# Mutating a nanobody against chemosensory protein 3

The target is insect chemosensory protein 3: MKTFILICLSALVMVSSADKLDDLLNTDMEKLLADDAVRKQVVGCMTDELPCGDYQAYKDMLPDLIATNCGKCTPEQKKRYEEINKFVLEKYPNEYNAVVSKYRPKTE

The starting binder is a 119-residue nanobody: EVQLVESGGGLVQPGGSLRLSCAASGFDMDVFSMSWVRQAPGKGLEWVATIKPPFGSIDYVDSVKGRFTISRDNAKKSLYLQMNSLRAEDTAVYYCARHSFEEYEIDYRGQGTLVTVSS

Co-folded model of the target and the binder:
């Protein structure tokens, strides 16, 4: 009887994923990107130009989020994701395009 | 200007508790990795605990796991180290530190606060 282990693992994974996405989307991206050195390091990590170091959590989660365009998000999470994207595109368009072009499928 | 100011050190008996505080200014603490490091008399620096953005992932040196708790309050621009079940080997100057962007490197630390655990 080995099926109970799979059920327990599935439930744990679901709960953990939802909590981490909210934590990521609640990050104050304005503060993060306002520091020139932090911005360079995080963008370089995302584009594979710099080691991620202590910012590895962004590399672990952002690629899927960008590739699916928040496809697994709740409506509230999607709204916050879109607000973040609008801010980054308006203020840091080169950085936005570099990261998004790496992970988002071409849509045309 | 980046400044880090530690406080809360003192003399405590074995098994006692202390809470260290670190006031940060000149940067946004929540976008940097922050650590506590310590230096026992006549010894080198030893890493104690780190808290990382964005999730607040936390790591401790094995000798303090279960006894020490790192935390931060970004609204108060403060980093904390709650130290419980203190032992004589915890005697050290404790420093609050901000990480650089090179892995595991520190670019700023404060002047330190002395913790003495003595019976």
């Amino acid at each position: 009887m080995k099926t109970f282990i799979l059920i327990c693992l599935s439930a744990l994974v679901m709960v953990s994923s939802a909590d981490k996405l909210d934590d990521l989307l609640n990050t104050d991206m304005e503060k993060l990107l306002a520091d020139d050195a932090v911005r360079k390091q995080v963008v370089g990590c995302m584009t594979d130009e710099l080691p991620c170091g202590d910012y590895q959590a962004y590399k672990d989660m952002l690629p899927d989020l960008i590739a699916t365009n928040c496809g697994k998000c709740t409506p509230e999470q999607k709204k916050r994701y879109e607000e973040i994207n609008k801010f980054v595109l308006e203020k840091y368009p080169n950085e936005y395009n570099a990261v998004v072009s790496k992970y988002r499928p071409k849509t045309e | 200007e980046v400044q880090l100011v530690e406080s809360g050190g003192g003399l405590v008996q074995p098994g006692g508790s202390l809470r260290l505080s670190c006031a940060a200014s000149g940067f946004d603490m929540d976008v940097f990795s922050m650590s506590w490091v310590r230096q026992a008399p006549g010894k080198g620096l030893e890493w104690v605990a780190t808290i990382k953005p964005p999730f607040g992932s936390i790591d401790y040196v094995d000798s303090v796991k279960g006894r020490f708790t790192i935390s931060r309050d970004n609204a108060k621009k403060s980093l904390y180290l709650q130290m419980n079940s203190l032992r004589a080997e915890d005697t050290a100057v404790y420093y609050c530190a901000r990480h650089s962007f090179e892995e595991y490197e520190i670019d700023y630390r404060g002047q330190g606060t002395l913790v003495t655990v003595s019976s």

The site is mostly helical, mixing acidic residues (Asp23, Asp35, Asp54) with nonpolar and aromatic ones (Leu24, Leu32, Val38, Tyr55, Tyr58). The nanobody meets it with its three binding loops, CDR1, CDR2 and CDR3. Residues are numbered sequentially along each chain, without an antibody numbering scheme.

All structures and binding outcomes here are computed predictions, not measurements. Each round mutates the parent sequence, meaning the best binder so far, and is judged against it.

## Round 1: Lys52Tyr

The predicted effect of Lys52Tyr on binding is a reduction. In the parent sequence, this CDR2 lysine forms a salt bridge with target Asp54, while the variant cannot be placed reliably on the target. Losing the positive charge beside that carboxylate is a plausible cause.

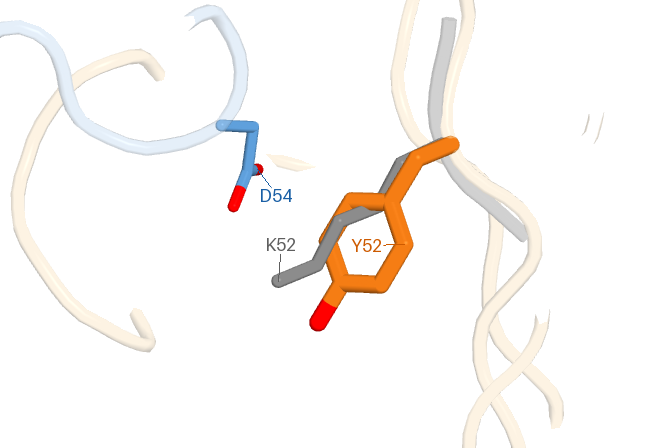
Lys52Tyr beside target Asp54, with the old side chain in gray, the new one in orange and the target in blue. In every panel, a dashed line is a polar contact in that particular model; only those that persist from model to model count as bonds in the text.

## Round 2: Ser33His and Pro54Phe

Relative to the parent sequence, Ser33His with Pro54Phe is predicted to disfavor complex formation. Binder Ser33, in CDR1, hydrogen bonds to target Asp54, and binder Pro54, in CDR2, rests against target Ala57 and Tyr58. Both replacements are bulkier and may crowd the interface, though there is no dependable structure to check.

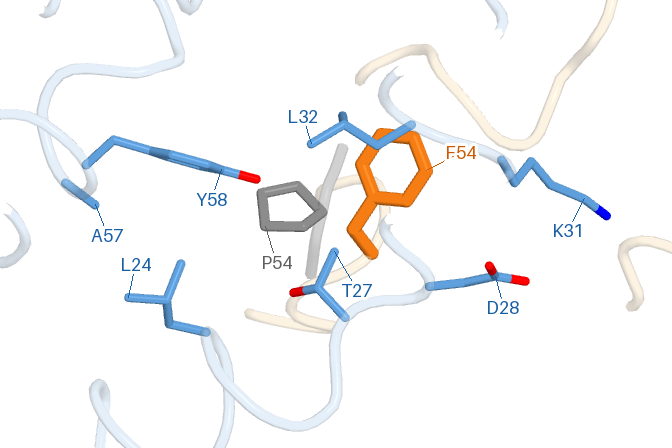
Pro54Phe among target residues including Leu24, Thr27, Ala57 and Tyr58.

## Round 3: Asp28Lys and Ser33Asp

With Asp28Lys and Ser33Asp, the binder is expected to bind less tightly. Its placement is uncertain, but the old contacts suggest repulsion. These CDR1 mutations would put a lysine beside target Lys31 and an aspartate beside target Asp54.

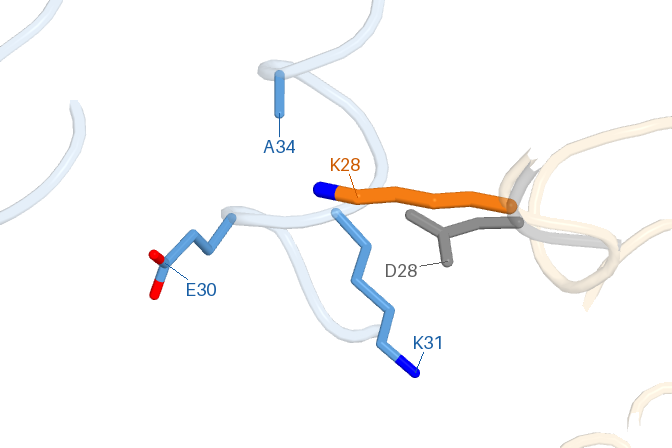
Asp28Lys, overlaid on the parent's pose, near target Glu30, Lys31 and Ala34.

## Round 4: Val31Trp and Phe101Asn

The Val31Trp and Phe101Asn mutations reduce predicted affinity. Binder Val31 lies against target Lys31 and Leu32, while Phe101 in CDR3 covers target Ala37, Val38, Gln41 and Tyr55. No clear binding mode emerges for the variant. Tryptophan may be too large, or asparagine too small and polar to replace a ring.

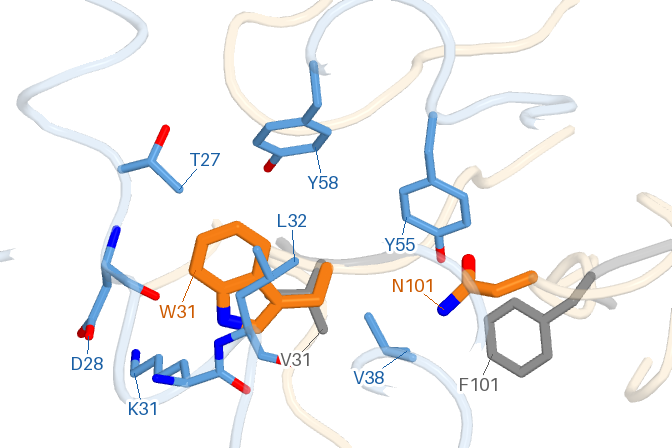
Val31Trp and Phe101Asn, overlaid on the parent's pose, with target Lys31, Leu32, Val38 and Tyr55.

## Round 5: Phe55Trp

The modelled effect of Phe55Trp is weaker binding. This CDR2 phenylalanine sits against target Asp23, Leu24, Ala57 and Met61, and with tryptophan the complex becomes uncertain. Since both residues are aromatic, the patch seems sensitive to size or shape. The starting design remains the parent sequence.

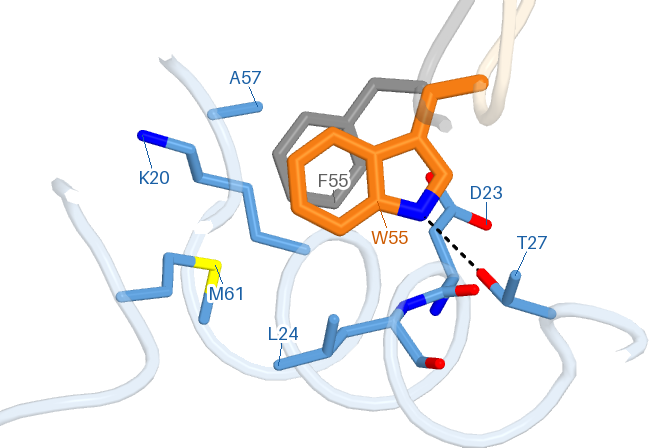
Phe55Trp with target Asp23, Leu24, Ala57 and Met61.

## Round 6: Phe32Tyr

Relative to the parent sequence, Phe32Tyr is predicted to favor complex formation. The CDR1 ring keeps its contacts with target Asp35 and Val38 and gains a hydrogen bond to that aspartate. Tyrosine adds only a hydroxyl, so the likely benefit is a donor for the carboxylate at no cost in packing. The mutation carries forward.

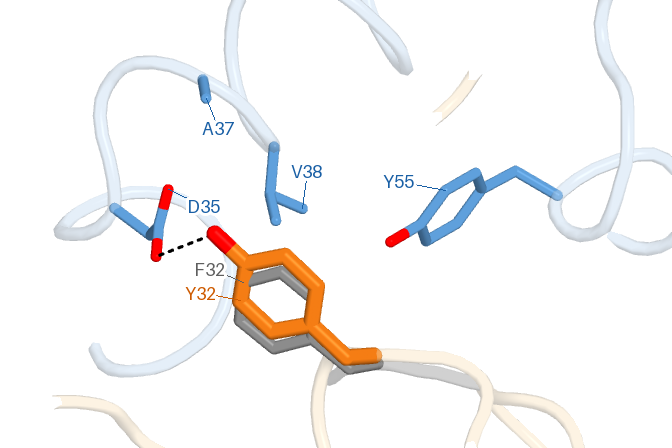
Phe32Tyr with target Asp35, Ala37, Val38 and Tyr55.

## Round 7: Val31Tyr, Pro54Val and Phe55Tyr

With Val31Tyr, Pro54Val and Phe55Tyr, the binder is expected to bind much less tightly. In the parent sequence, Val31 touches target Lys31 and Leu32, and the CDR2 pair meets target Asp23, Leu24, Ala57 and Tyr58. The variant has no trustworthy placement. Hydroxyls may suit these partly nonpolar patches poorly, or branched valine may fit worse than proline.

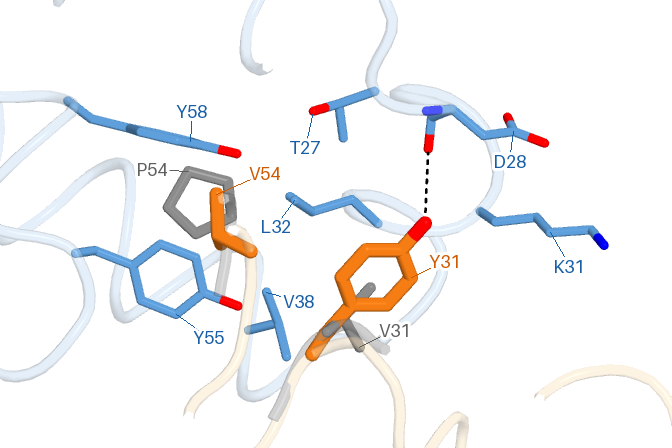
Val31Tyr and Pro54Val with target Lys31, Leu32, Tyr55 and Tyr58.

## Round 8: Ser33Ala and Tyr104Gly

Together, Ser33Ala and Tyr104Gly enhance predicted affinity. Binder Ala33 still touches target Asp54 but gives up serine's hydrogen bond, and binder His99 now bonds to that aspartate instead. Position 104 in CDR3 makes no lasting target contact before or after, so the contacts do not reveal which mutation helps. Both join the parent sequence.

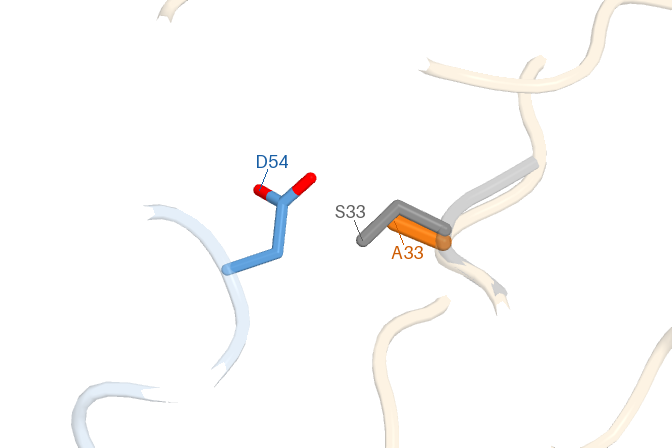
Ser33Ala beside target Asp54.

## Round 9: Val31Trp, Pro53Glu and Pro54Asp

The computed effect of Val31Trp, Pro53Glu and Pro54Asp is a large reduction in binding. Binder Pro53 normally leans on target Tyr55, and binder Pro54 on target Thr27, Ala57 and Tyr58. The new contacts cannot be read reliably. Replacing both prolines with acids may loosen CDR2 and repel target Asp54, while tryptophan again adds bulk to CDR1.

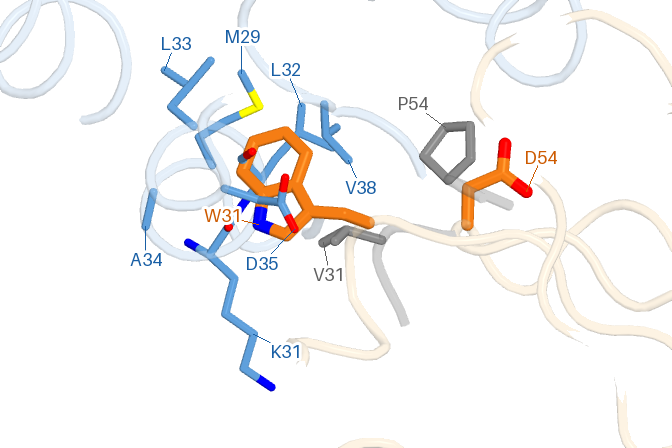
Val31Trp and Pro54Asp, overlaid on the parent's pose, with target Lys31, Leu32, Asp35 and Val38.

## Round 10: Val31Ala and Tyr32Leu

Relative to the parent sequence, Val31Ala with Tyr32Leu is predicted to strongly disfavor complex formation. No convincing complex results. Alanine offers less surface to target Lys31 and Leu32, and leucine cannot make tyrosine's hydrogen bond to target Asp35, so either mutation could weaken the hold of CDR1.

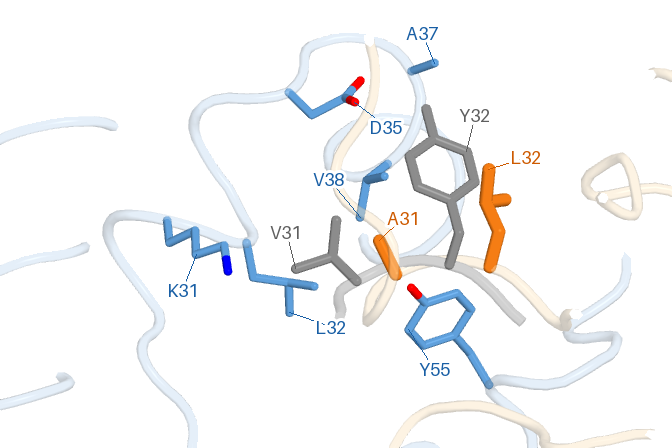
Val31Ala and Tyr32Leu with target Lys31, Leu32, Asp35 and Val38.

## Round 11: Asp28Arg and Pro54Leu

With Asp28Arg and Pro54Leu, the binder is expected to bind far less tightly. Binder Asp28 has a salt bridge to target Lys31 in the current parent sequence, which arginine cannot keep. Leucine may also overfill proline's place by target Thr27, Ala57 and Tyr58. The variant's geometry is too uncertain to confirm either idea.

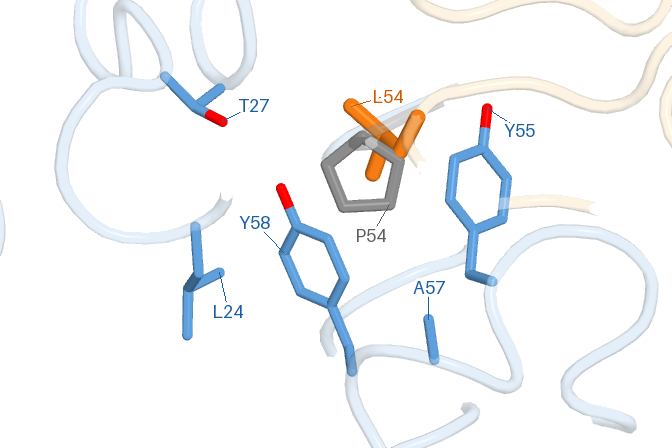
Pro54Leu with target Thr27, Tyr55, Ala57 and Tyr58.

## Round 12: Tyr32Trp, Lys52Arg and Pro54Ser

The combination of Tyr32Trp, Lys52Arg and Pro54Ser enhances modelled affinity. Binder Trp32 keeps the hydrogen bond to target Asp35 and the contact with target Val38, and its larger ring also reaches target Ala37. Binder Arg52 preserves the salt bridge to target Asp54, while Ser54 trades proline's packing for a hydrogen bond to target Tyr58.

Nearby, binder Asp30 and Phe55 gain contact with target Lys31 and Tyr58, respectively. No single mutation can take the credit, and all three carry forward.

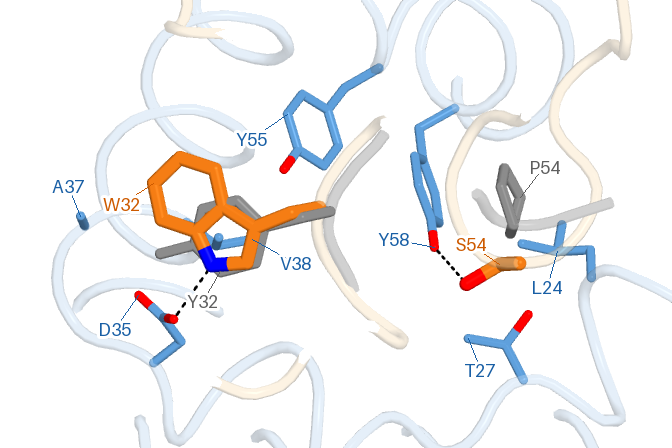
Tyr32Trp and Pro54Ser with target Asp35, Ala37, Val38 and Tyr58.

## Round 13: Val31Phe, Arg52Lys and Ser54Pro

The predicted effect of Val31Phe, Arg52Lys and Ser54Pro on binding is an improvement. Binder Phe31 retains valine's contacts, including a backbone hydrogen bond to target Tyr55, and extends to target Thr27 and Val38. The restored Pro54 swaps serine's hydrogen bond for packing against target Tyr55, Ala57 and Tyr58. Binder Lys52 touches target Asp54 without a salt bridge, and binder Pro53 now touches it too.

Meanwhile, binder Asp28 and Asp30 lose their hold on target Lys31, including a salt bridge from Asp30. Broader packing may outweigh these polar losses. This variant becomes the parent sequence.

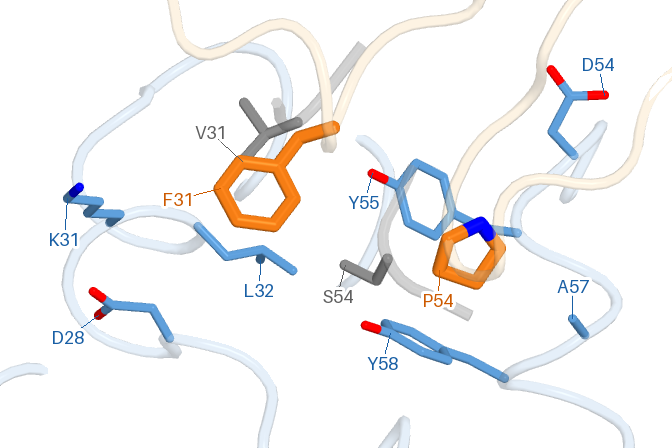
Val31Phe and Ser54Pro with target Lys31, Leu32, Tyr55, Ala57 and Tyr58.

## Round 14: Phe31Tyr and Phe55Tyr

Relative to the parent sequence, Phe31Tyr with Phe55Tyr is predicted to strongly disfavor complex formation. Binder Tyr31 gains a hydrogen bond to the backbone of target Asp28 but leaves target Val38. Binder Tyr55 keeps target Asp23 and Leu24 while losing Ala57, Tyr58 and Met61. Accommodating the hydroxyls seems to cost more in packing than the new bond repays.

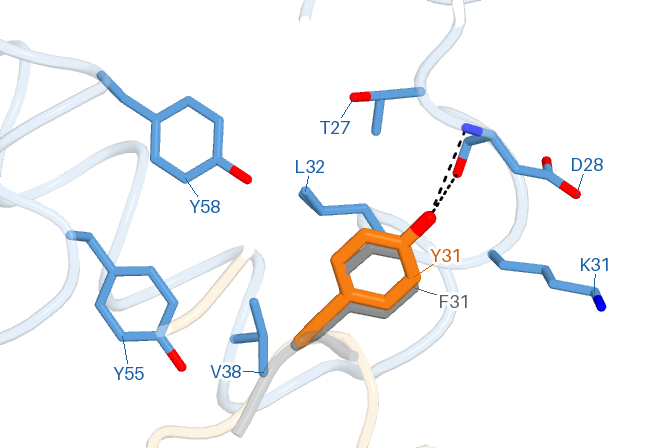
Phe31Tyr with target Thr27, Asp28, Lys31, Leu32 and Val38.

## Round 15: Asp28Tyr, Pro54Phe and Phe55Gln

With Asp28Tyr, Pro54Phe and Phe55Gln, the binder is expected to bind much more weakly. Binder Asp28 only grazes target Lys31, whereas Pro54 and Phe55 cover a broad target surface that includes Leu24, Ala57, Tyr58 and Met61. That makes the CDR2 mutations the likelier cause, although the variant yields no reliable structure.

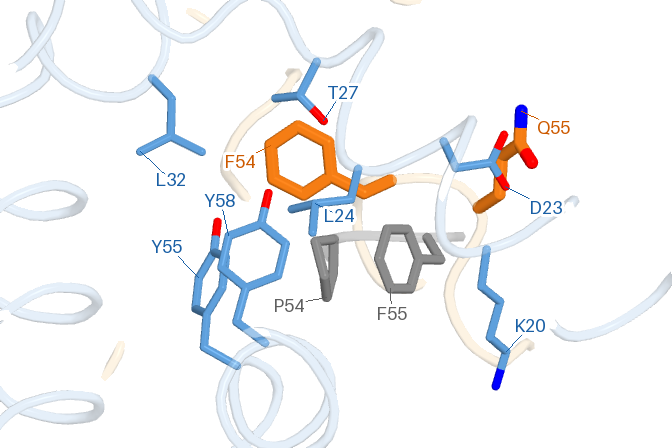
Pro54Phe and Phe55Gln, overlaid on the parent's pose, with target Asp23, Leu24, Tyr55 and Tyr58.

## Round 16: Pro53Gln and Phe101Gly

The Pro53Gln and Phe101Gly mutations sharply reduce predicted affinity. Glycine removes the CDR3 ring from target Ala37, Val38 and Gln41, and the binder shifts. Its Gln53 keeps target Tyr55 but leaves Asp54, and its Pro54 loses target Tyr55, Ala57 and Tyr58. New backbone hydrogen bonds, from binder Gly101 to target Asp54 and binder Ser100 to target Gln41, apparently do not compensate.

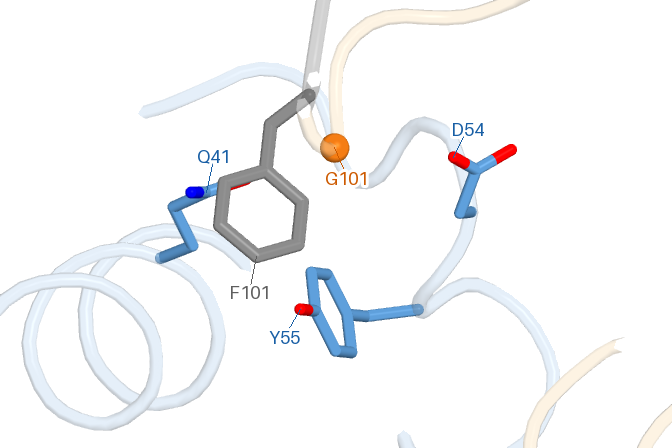
Phe101Gly, with the parent overlaid on the new pose, near target Gln41, Asp54 and Tyr55.

## Round 17: Phe31Tyr, Trp32Tyr and Phe101Gly

The modelled effect of Phe31Tyr, Trp32Tyr and Phe101Gly is a large drop in binding. Hydrogen bonds appear from binder Tyr31 to the backbone of target Asp28, and from binder His99 and Gly101 to target Asp54. However, the CDR3 ring's packing vanishes, binder Tyr32 falls short of target Ala37, and CDR2 loses contacts with target Asp54 and Tyr55. Again, polar bonds seem a poor trade for packing.

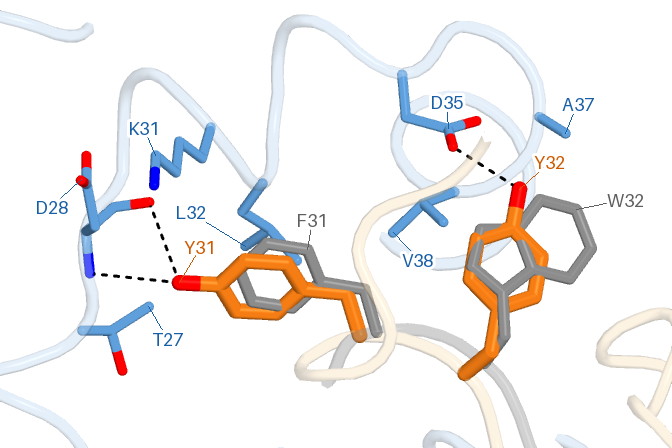
Phe31Tyr and Trp32Tyr with target Asp28, Asp35, Ala37 and Val38.

## Round 18: Asp28Glu

Relative to the parent sequence, Asp28Glu is predicted to leave complex formation about the same. The longer acid settles against target Lys31, which aspartate only brushes, but that contact seems to add little. The parent sequence keeps Asp28.

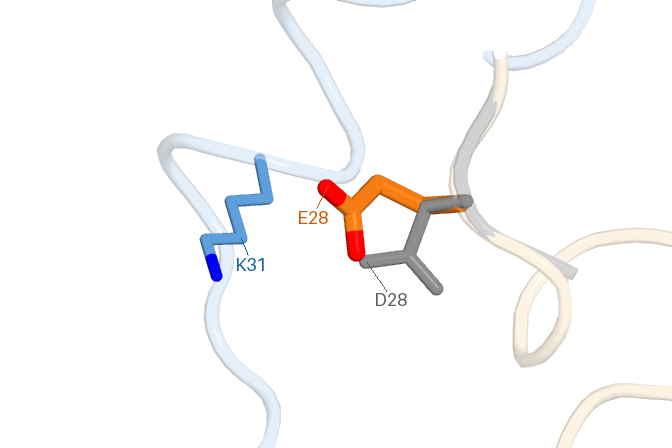
Asp28Glu beside target Lys31.

## Round 19: Trp32Tyr, Lys52Gly and Phe55Lys

With Trp32Tyr, Lys52Gly and Phe55Lys, the binder is expected to bind far less tightly. Its position on the target is unresolved. Tyrosine shrinks the ring by target Ala37, glycine removes the side chain touching target Asp54, and lysine brings charge toward target Leu24 and Met61. Any of these could contribute, and none is kept.

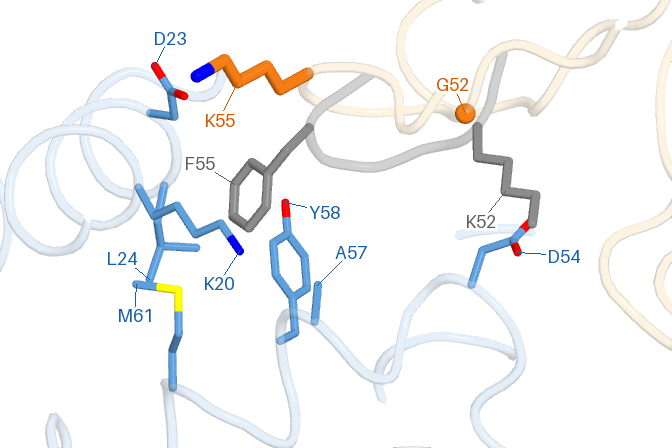
Phe55Lys and Lys52Gly, overlaid on the parent's pose, with target Leu24, Asp54, Tyr58 and Met61.

## The final design

The best design overall comes from round 13: EVQLVESGGGLVQPGGSLRLSCAASGFDMDFWAMSWVRQAPGKGLEWVATIKPPFGSIDYVDSVKGRFTISRDNAKKSLYLQMNSLRAEDTAVYYCARHSFEEGEIDYRGQGTLVTVSS

It differs from the start by Val31Phe, Phe32Trp, Ser33Ala and Tyr104Gly. Its predicted binding is far better, and its interface is modelled with confidence.

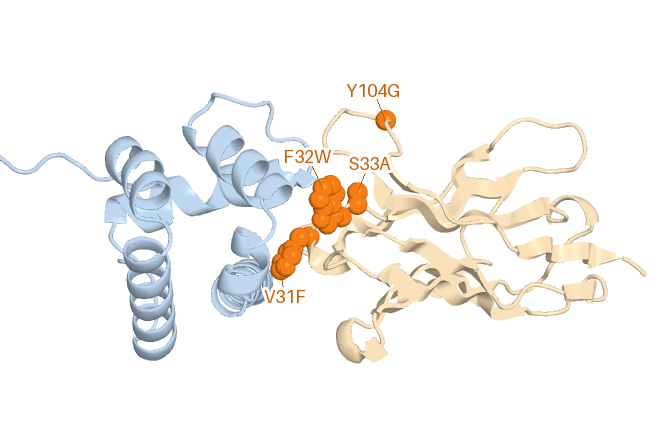
The final complex, with the target in pale blue, the binder in pale orange and side chains that differ from the start as orange spheres.

## What this target wants from a binder

The predictions favor an interface carried by closely fitted aromatic rings. In CDR1, that means phenylalanine at position 31, against target Leu32 and Val38, and a ring at 32 that can donate a hydrogen bond to target Asp35. Tyrosine does this, as does the final tryptophan. Binder Phe55 covers the patch around target Leu24 and Met61, and binder Phe101 covers target Ala37, Val38 and Gln41.

Around target Asp54, the favored binders have a small, uncharged residue at 33 and lysine or arginine at 52. They keep proline at 53 and a compact residue at 54, either proline or serine.

The predictions argue against tryptophan at binder position 55 and tyrosine at 52, each tested alone. Combined mutations also suggest avoiding tyrosine or tryptophan at 31, polar groups at 55, bulk at 54, acids near target Asp54 and removal of the ring at 101. On this surface, a new hydrogen bond looks most useful when the packing around it is preserved.